Client: The target is cytidine deaminase from Eubacteriales: MNNEMRRKLIEAAKEERERSHAPATNFKVGAAVLMKNGKIYKGCNIESKGFGSLICAERDAIFEAITDGEHDFVAIAIVSITNDETFPCGICRQVMYEFMPEDTEIILEDREGNIKVYMLKDLFPHGYKL

The starting minibinder is: GLKNYKDIRPEELSDEEAYELFVRVAQELEEYFEKYPYAAVHDPYFWEALRLQRELKRKLFRRR

Computed backbone of the complex, before any changes:
């Protein structure tokens, strides 16, 4: 996968971030997944003022893909309003391990706009197995 | 486990009912993943809950 496609995925995540419903924290997160067939699915975080986080951006994007019948994940881009690297939380990491191949690229952008690429297996190795 | 959501029709719900159900489904799914890691793909109630979550999300948060 080349950096042009990684940049496209980051921009898709940034667009979706703006659809976030985060009334409690105002911490907006967007995510976009790329499938082997070229399809892109997007997700953003949704909170409730009374009940906190309801769905994270990563999980939202993954669930859009699998409910549409797509299973062959290649990469996921994750962006937040910090405009710095935003890593998956514990529950989203668990969902990623359950549904994504271990060699899935995790694509982040740092504060300087540099693309950072990690593999799922290398970023969270101890959480991969039960 | 998860409740059986196959017969819920989001279009028949008021916005308040849909919001309350969305919160409940979101909480049940999070508890499900915490208690039963790696069980989801084998559980038909998971797929119905996921369908419902997507439909409620679109009703509540994807309108113009």
């Amino acid at each position: 996968m080349n950096n042009e496609m990684r940049r496209k995925l980051i921009e898709a995540a940034k667009e979706e971030r703006e659809r976030s419903h985060a009334p409690a924290t105002n911490f907006k997160v967007g995510a976009a997944v790329l499938m082997k067939n070229g399809k892109i699915y997007k997700g953003c975080n949704i909170e409730s003022k009374g009940f906190g986080s309801l769905i994270c951006a990563e999980r939202d994007a993954i669930f859009e893909a699998i409910t549409d019948g797509e299973h062959d994940f290649v990469a996921i881009a994750i962006v937040s309003i910090t405009n710095d690297e935003t890593f998956p939380c514990g529950i989203c990491r668990q969902v990623m391990y359950e549904f994504m191949p271990e060699d899935t690229e995790i694509i982040l952008e740092d504060r300087e706009g540099n693309i950072k690429v990690y593999m799922l297996k290398d970023l969270f190795p101890h959480g991969y197995k039960l | 486990g998860l409740k059986n959501y196959k017969d819920i029709r989001p279009e028949e719900l008021s916005d308040e009912e849909a919001y309350e159900l969305f919160v409940r489904v979101a909480q049940e799914l999070e508890e499900y993943f915490e208690k039963y890691p790696y069980a989801a793909v084998h559980d038909p109630y998971f797929w119905e809950a996921l369908r419902l979550q997507r439909e409620l999300k679109r009703k509540l948060f994807r309108r113009r």

Consultant: All structures and outcomes here come from computational prediction, and no binding has been measured.

Client: How do the binder replacements Ala26→Met and Lys57→Tyr alter the interaction?

Consultant: It is predicted to be greatly diminished, with no reliable bound arrangement. Ala26 sits against target Leu54, where methionine may crowd. Lys57 forms salt bridges with target Asp60 and Glu64, which tyrosine cannot. Either replacement could be responsible.

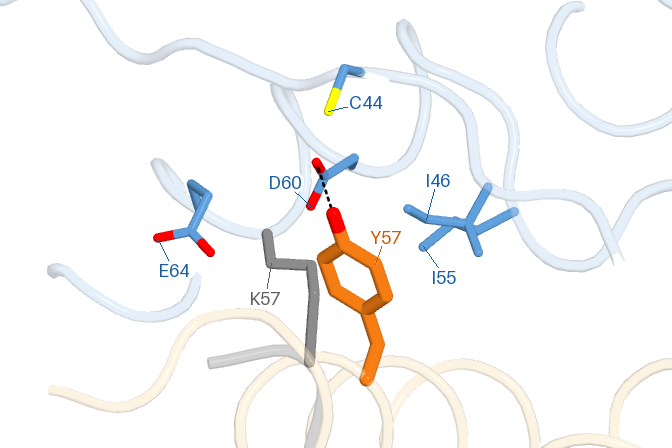
Binder Lys57→Tyr near target Ile46, Asp60 and Glu64, with the old side chain gray, the new one orange and target residues blue. These views use one predicted model apiece and draw its polar contacts as dashes; the text follows the consensus of the predictions, so the two can differ.

Client: Would Pro37→Ala with Leu50→Val hurt binding?

Consultant: Yes, it's predicted to hurt badly, leaving the binder's placement uncertain. Loop residue Pro37 only grazes the target, but Leu50, in the second helix, packs against target Phe63 and Ile66. Valine may be too short for that hydrophobic patch.

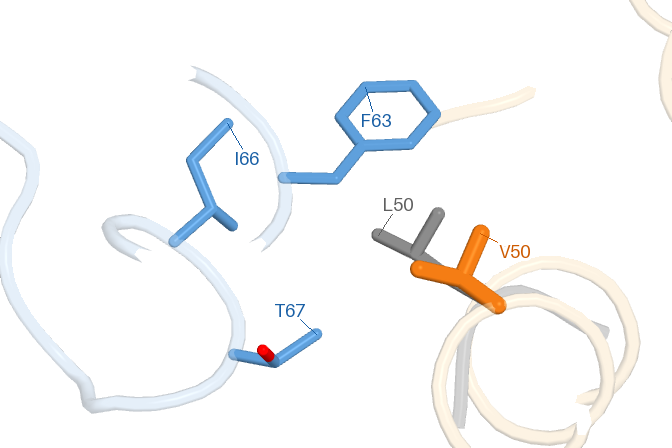
Binder Leu50→Val near target Phe63, Ile66 and Thr67.

Client: Up, down or flat after Tyr38→Arg and Lys57→Glu?

Consultant: Predicted binding is down. Loop residue 38 trades packing on target Tyr97 and Glu98, and a backbone hydrogen bond to the latter, for contact with target Tyr128. Glu57 loses both salt bridges and brings negative charge near target Asp60. Binder Arg54 now pairs with that aspartate, apparently without compensating.

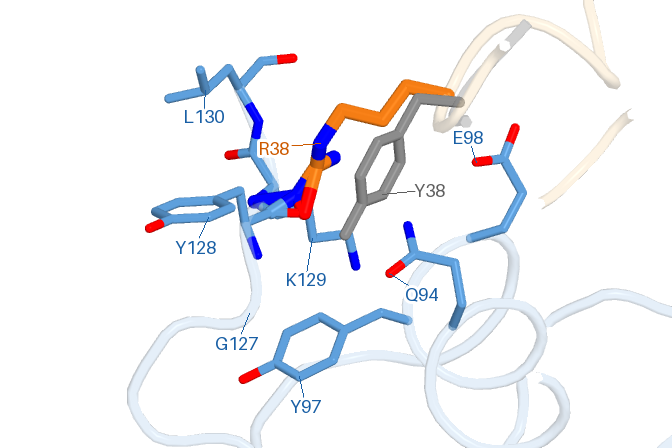
Binder Tyr38→Arg near target Tyr97, Glu98 and Tyr128.

Client: What do Phe46→Tyr and Arg54→Lys do to the interaction?

Consultant: It is expected to weaken sharply, and no convincing complex emerges. Phe46 rests on target Phe99, and Arg54 on target Thr67. Both replacements are conservative, but a buried hydroxyl can be costly, and lysine has less reach than arginine.

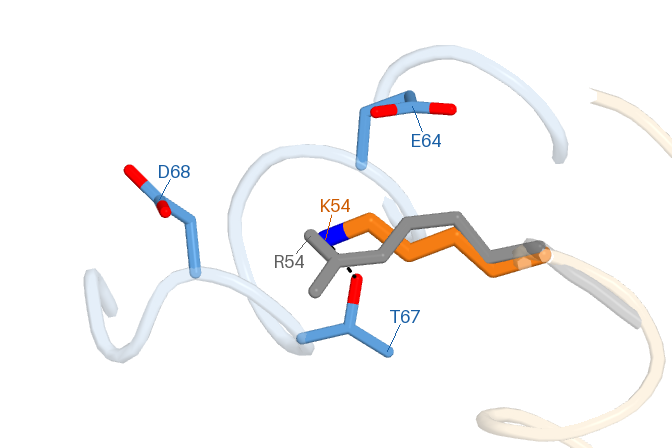
Binder Arg54→Lys near target Glu64, Thr67 and Asp68.

Client: Would Phe33→Leu with Arg64→Gln hurt?

Consultant: No, it should help, by the prediction, and this becomes the parent sequence. Phe33, in the first helix, contacts target Phe63, Val95 and Phe99. Leucine keeps the first contact and gains a backbone hydrogen bond to target Gln94, so the smaller side chain may let the helix settle. Binder position 64 has no lasting contact either way, though its contribution can't be excluded.

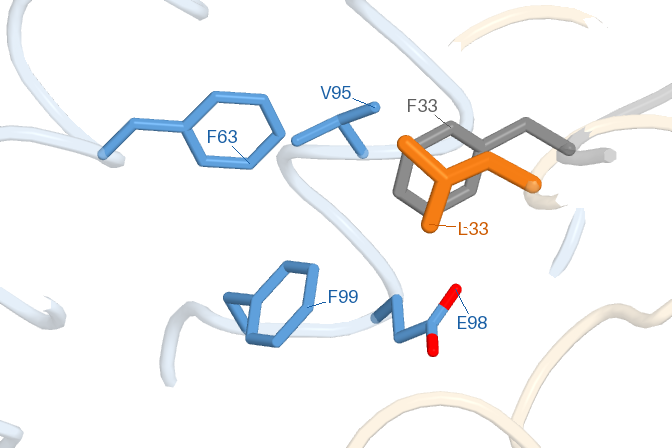
Binder Phe33→Leu near target Phe63, Val95 and Phe99.

Client: Up, down or flat with Phe22→Lys and Leu33→Phe?

Consultant: Far down in the prediction, with no dependable binding position. Phe22, in the first helix, covers target Ile46, Leu54 and Ile55, an oily surface ill suited to a charge. The starting design docks with Phe33, so lysine is the likelier cause.

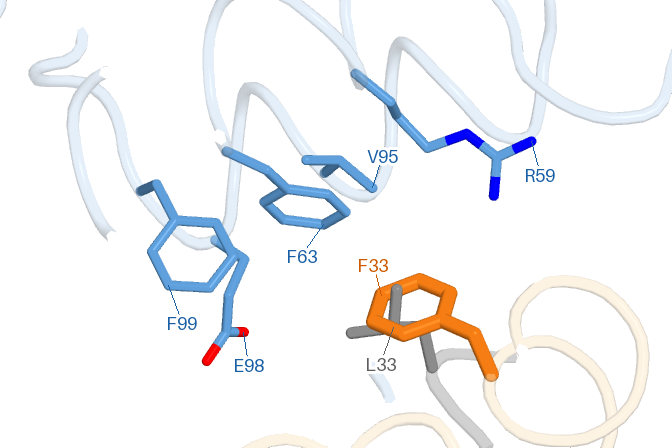
Binder Leu33→Phe near target Phe63, Val95 and Phe99.

Client: How do Glu34→Lys and Ala39→Arg alter the interaction?

Consultant: The predicted interaction is enhanced, and both join the parent sequence. The contacts don't explain it: residue 34 still leans on target Ile91, and loop residue 39 still only brushes target Glu98. Added positive charge may suit that acidic neighbor.

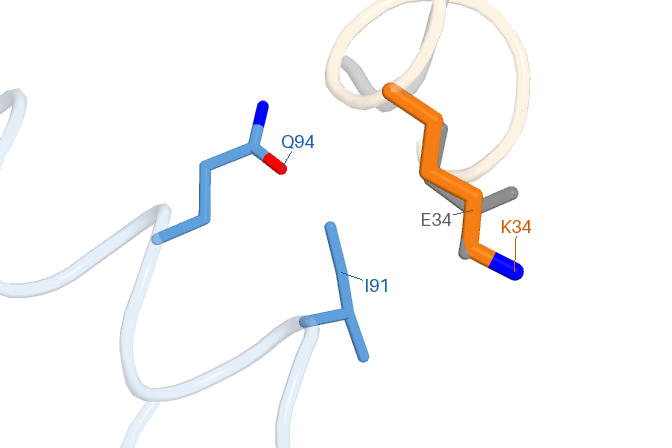
Binder Glu34→Lys near target Ile91 and Gln94.

Client: Would Gln53→Arg with Arg63→Leu hurt?

Consultant: Yes, a large loss is predicted. Residue 53, in the second helix, leaves target Ile55 for Phe63 and salt bridges with target Asp60 and Glu64. Meanwhile binder Phe22, Leu33 and Tyr38 each lose a contact, suggesting that the new bridges come at the expense of overall fit. Binder position 63 makes no stable contact before or after.

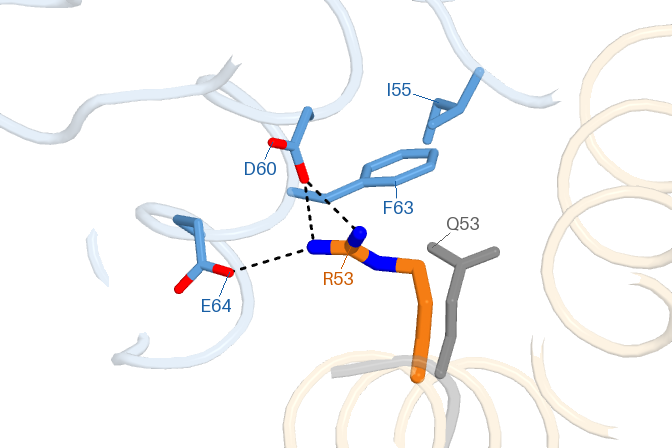
Binder Gln53→Arg near target Ile55, Asp60, Phe63 and Glu64.

Client: Up, down or flat after Lys34→Arg and Gln53→Arg?

Consultant: Steeply down, as modelled. The two positions keep their partners, target Ile91 and Ile55. Some packing appears elsewhere, but binder Tyr19 and Leu33 lose hydrogen bonds, and Ala26 loses target Ile55. Arg53 features in both this trial and the previous one, so it is suspect, though never tested alone.

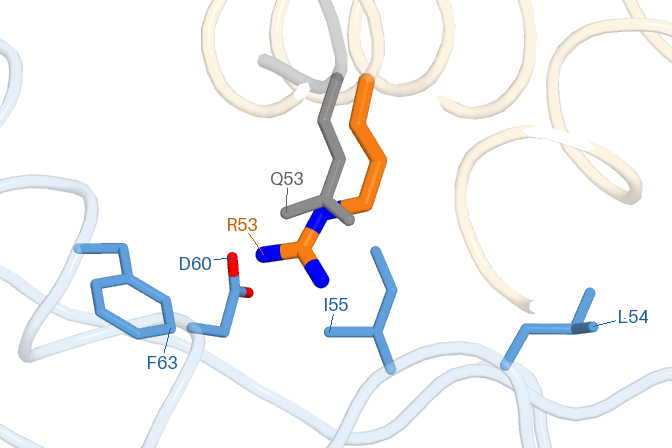
Binder Gln53→Arg near target Leu54, Ile55, Asp60 and Phe63.

Client: What is the effect of Pro37→Arg with Phe46→Met?

Consultant: The computed interaction is much diminished. Residue 37 moves from target Leu130 to Gln94 and Tyr128, and binder Tyr38 stops packing on target Glu98. Met46 keeps target Phe99 but loses Ile66. Proline's rigidity and phenylalanine's breadth may both matter.

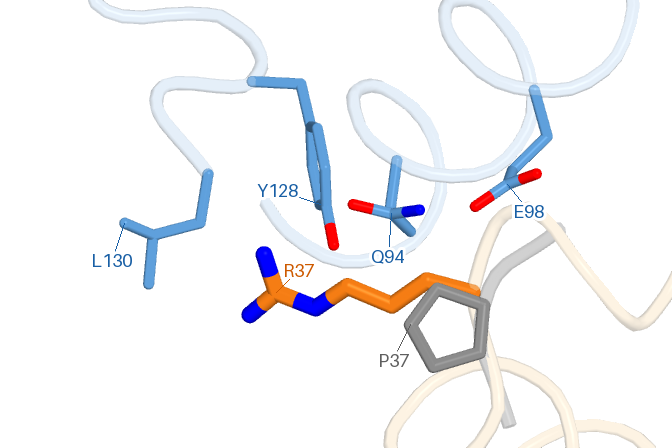
Binder Pro37→Arg near target Gln94, Tyr128 and Leu130.

Client: Would Arg54→His with Phe61→Asn hurt?

Consultant: Yes, it's predicted to hurt severely, with no trustworthy docking. In the parent sequence, Arg54 bridges to target Glu64 and Asp68, while Phe61 lies against target His21 and Ile46. Short, mostly neutral histidine and small, polar asparagine seem poor substitutes.

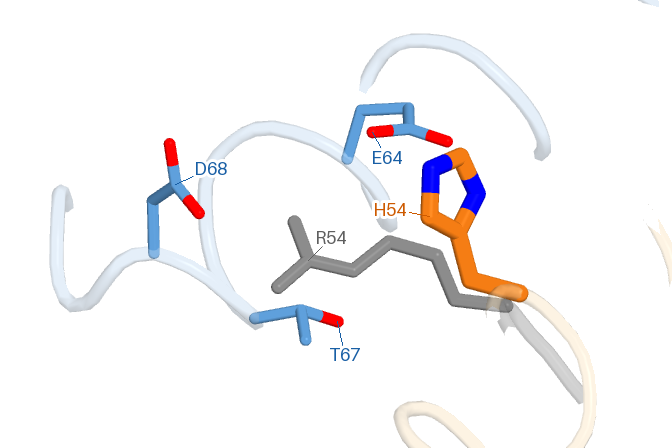
Binder Arg54→His, overlaid on the parent sequence's pose, near target Glu64, Thr67 and Asp68.

Client: Up, down or flat with Arg39→Met and Phe61→Leu?

Consultant: Down, the prediction says. Met39 skims target Glu98 as arginine does, but without the charge. Leu61 only grazes target His21 and Ile46, and binder Ala26 loses target Ile55. Hydrophobicity alone may not replace the ring at the second helix's end.

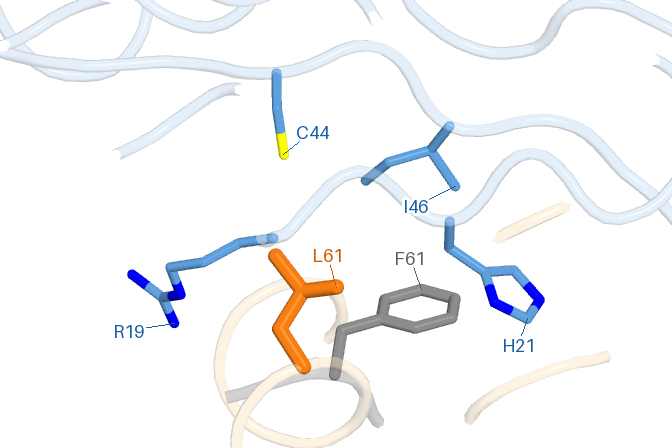
Binder Phe61→Leu near target Arg19, His21 and Ile46.

Client: How do Tyr19→Asp and Tyr38→Leu change the interaction?

Consultant: It is predicted to weaken. Binder Tyr19, in the first helix, packs against target Lys49 and hydrogen bonds to its backbone, whereas aspartate holds no contact. Leu38 preserves the interactions with target Glu98 and Leu130, which points toward position 19.

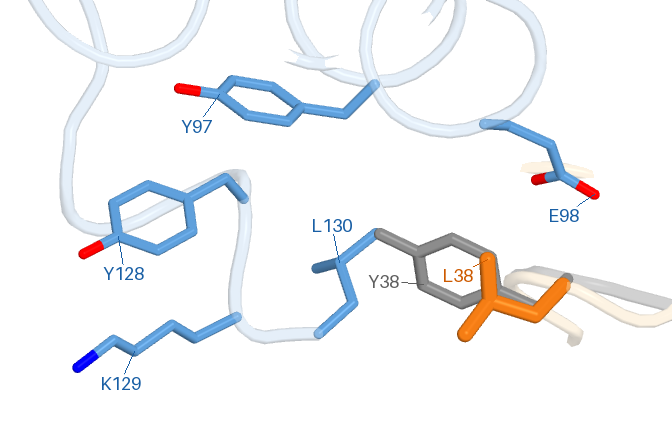
Binder Tyr38→Leu near target Glu98 and Leu130.

Client: Would Glu30→Ile with Leu50→Phe hurt?

Consultant: Yes, predicted binding suffers greatly. Ile30, in the first helix, gives up a salt bridge to target Arg59 and most of its packing. Phe50 keeps target Phe63 but swaps Ile66 for Thr67. Several other contacts rearrange, perhaps because the larger ring shifts the binder.

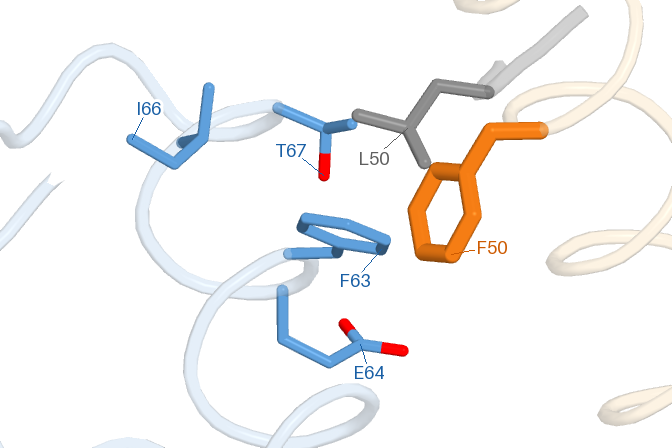
Binder Leu50→Phe near target Phe63, Ile66 and Thr67.

Client: Up, down or flat after Phe22→Glu and Gln53→His?

Consultant: Predicted binding is far down, and the complex is poorly defined. Both original residues touch target Ile55. As with lysine, a charge at binder position 22 probably disrupts hydrophobic packing, although histidine may contribute.

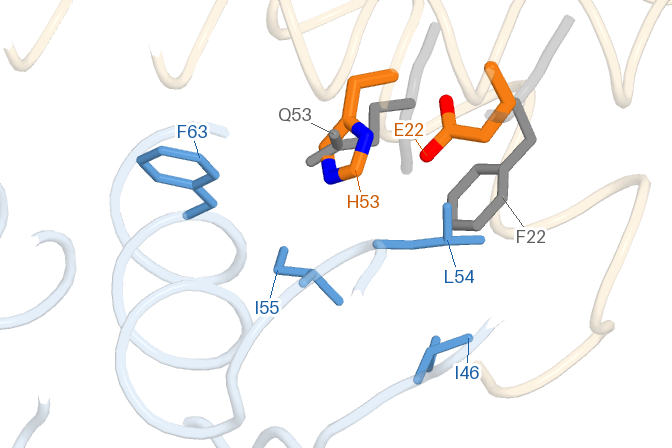
Binder Phe22→Glu and Gln53→His near target Ile46, Leu54 and Ile55.

Client: What do Pro37→Asp and Arg62→Glu do to the interaction?

Consultant: The modelled interaction is diminished. Asp37 loses target Leu130 and sits at the edge of target Glu98, where its charge may be unwelcome. Glu62 drops a faint contact with target Arg19. Elsewhere, new contacts appear, but binder Ala26, Leu33 and Phe46 each lose one.

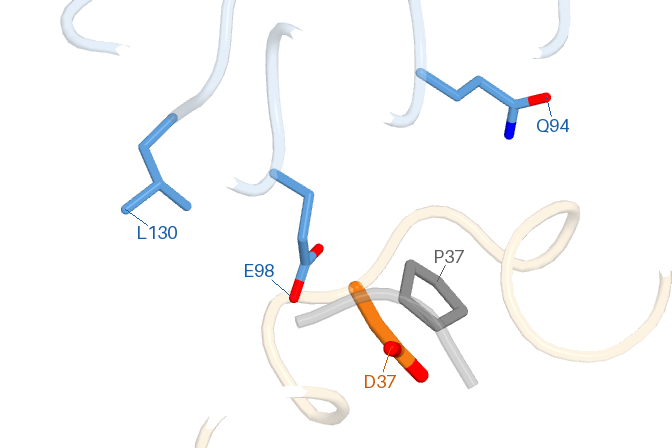
Binder Pro37→Asp near target Gln94, Glu98 and Leu130.

Client: Would Glu30→Gln with Ala40→His hurt?

Consultant: Yes, it's expected to. Gln30 reduces the salt bridge with target Arg59 to a hydrogen bond and loses target Ile91. In the loop, His40 gives up alanine's light touch on target Glu98 and Phe99. Together with the isoleucine trial, this suggests that the charge at position 30 matters.

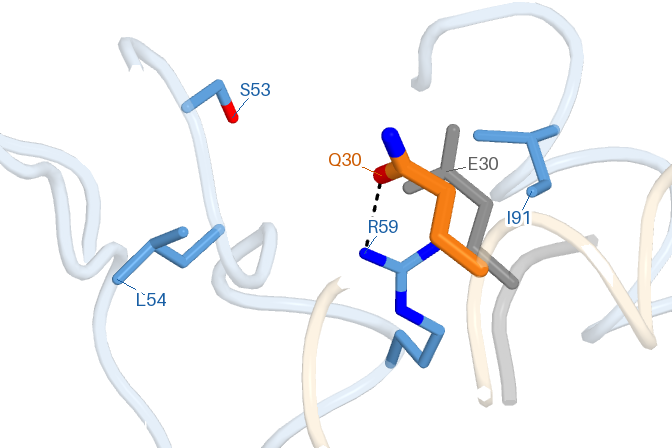
Binder Glu30→Gln near target Arg59 and Ile91.

Client: Up, down or flat with Phe22→Leu and Gln27→Leu?

Consultant: Down, as computed. Leu27 gains packing on target Phe51 and Leu54, but Leu22 loses target Ile46 and hardly reaches Leu54 and Ile55. The added contacts apparently don't make up for the missing ring.

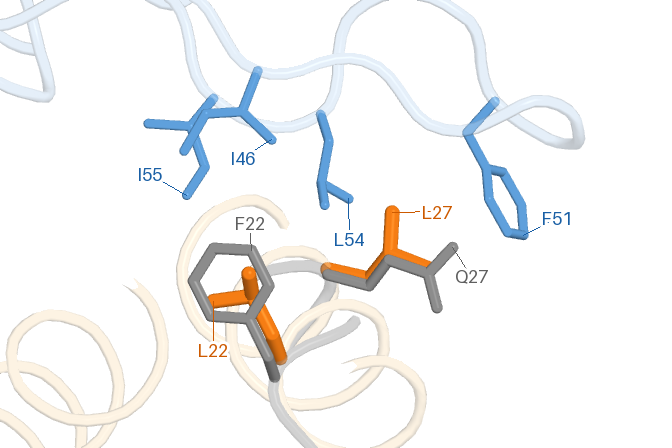
Binder Phe22→Leu and Gln27→Leu near target Ile46, Phe51, Leu54 and Ile55.

Client: Which design comes out best overall?

Consultant: The one carrying Phe33→Leu, Glu34→Lys, Ala39→Arg and Arg64→Gln, predicted to bind far better than the start: GLKNYKDIRPEELSDEEAYELFVRVAQELEEYLKKYPYRAVHDPYFWEALRLQRELKRKLFRRQ

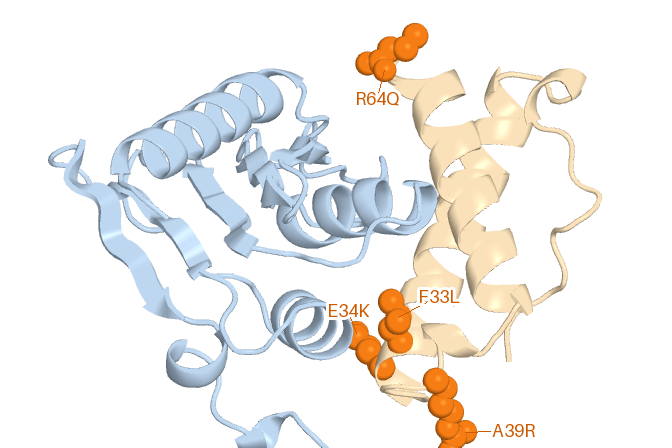
The final complex, with the target pale blue, the binder pale orange and side chains that differ from the start as orange spheres.

Client: What does this target want from a binder?

Consultant: The predictions favor closely fitted hydrophobic packing flanked by complementary charges, though paired replacements leave each position's role an inference. In the binder's first helix, that means Phe22 over target Ile46, Leu54 and Ile55, a small Ala26 alongside, and Leu33 against target Phe63. In the second, Phe46, Trp47 and Leu50 cover target Phe63, Ile66 and Phe99, while Phe61 meets target His21 and Ile46.

Binder Arg54, Lys57 and Arg58 supply long, positive side chains for target Asp60, Glu64 and Asp68, and binder Glu30 pairs with target Arg59. At the edges, the predictions favor binder Tyr19 against target Lys49, Pro37 against target Leu130, the backbone of residue 38 bonded to target Glu98 and, tentatively, positive charge at positions 34 and 39.

They disfavor charge at binder position 22, shrinking the rings at 22, 46 or 61, resizing Leu50, replacing Gln53 with arginine or histidine, and removing the established salt bridges. New contacts tend not to help when existing ones are lost in exchange.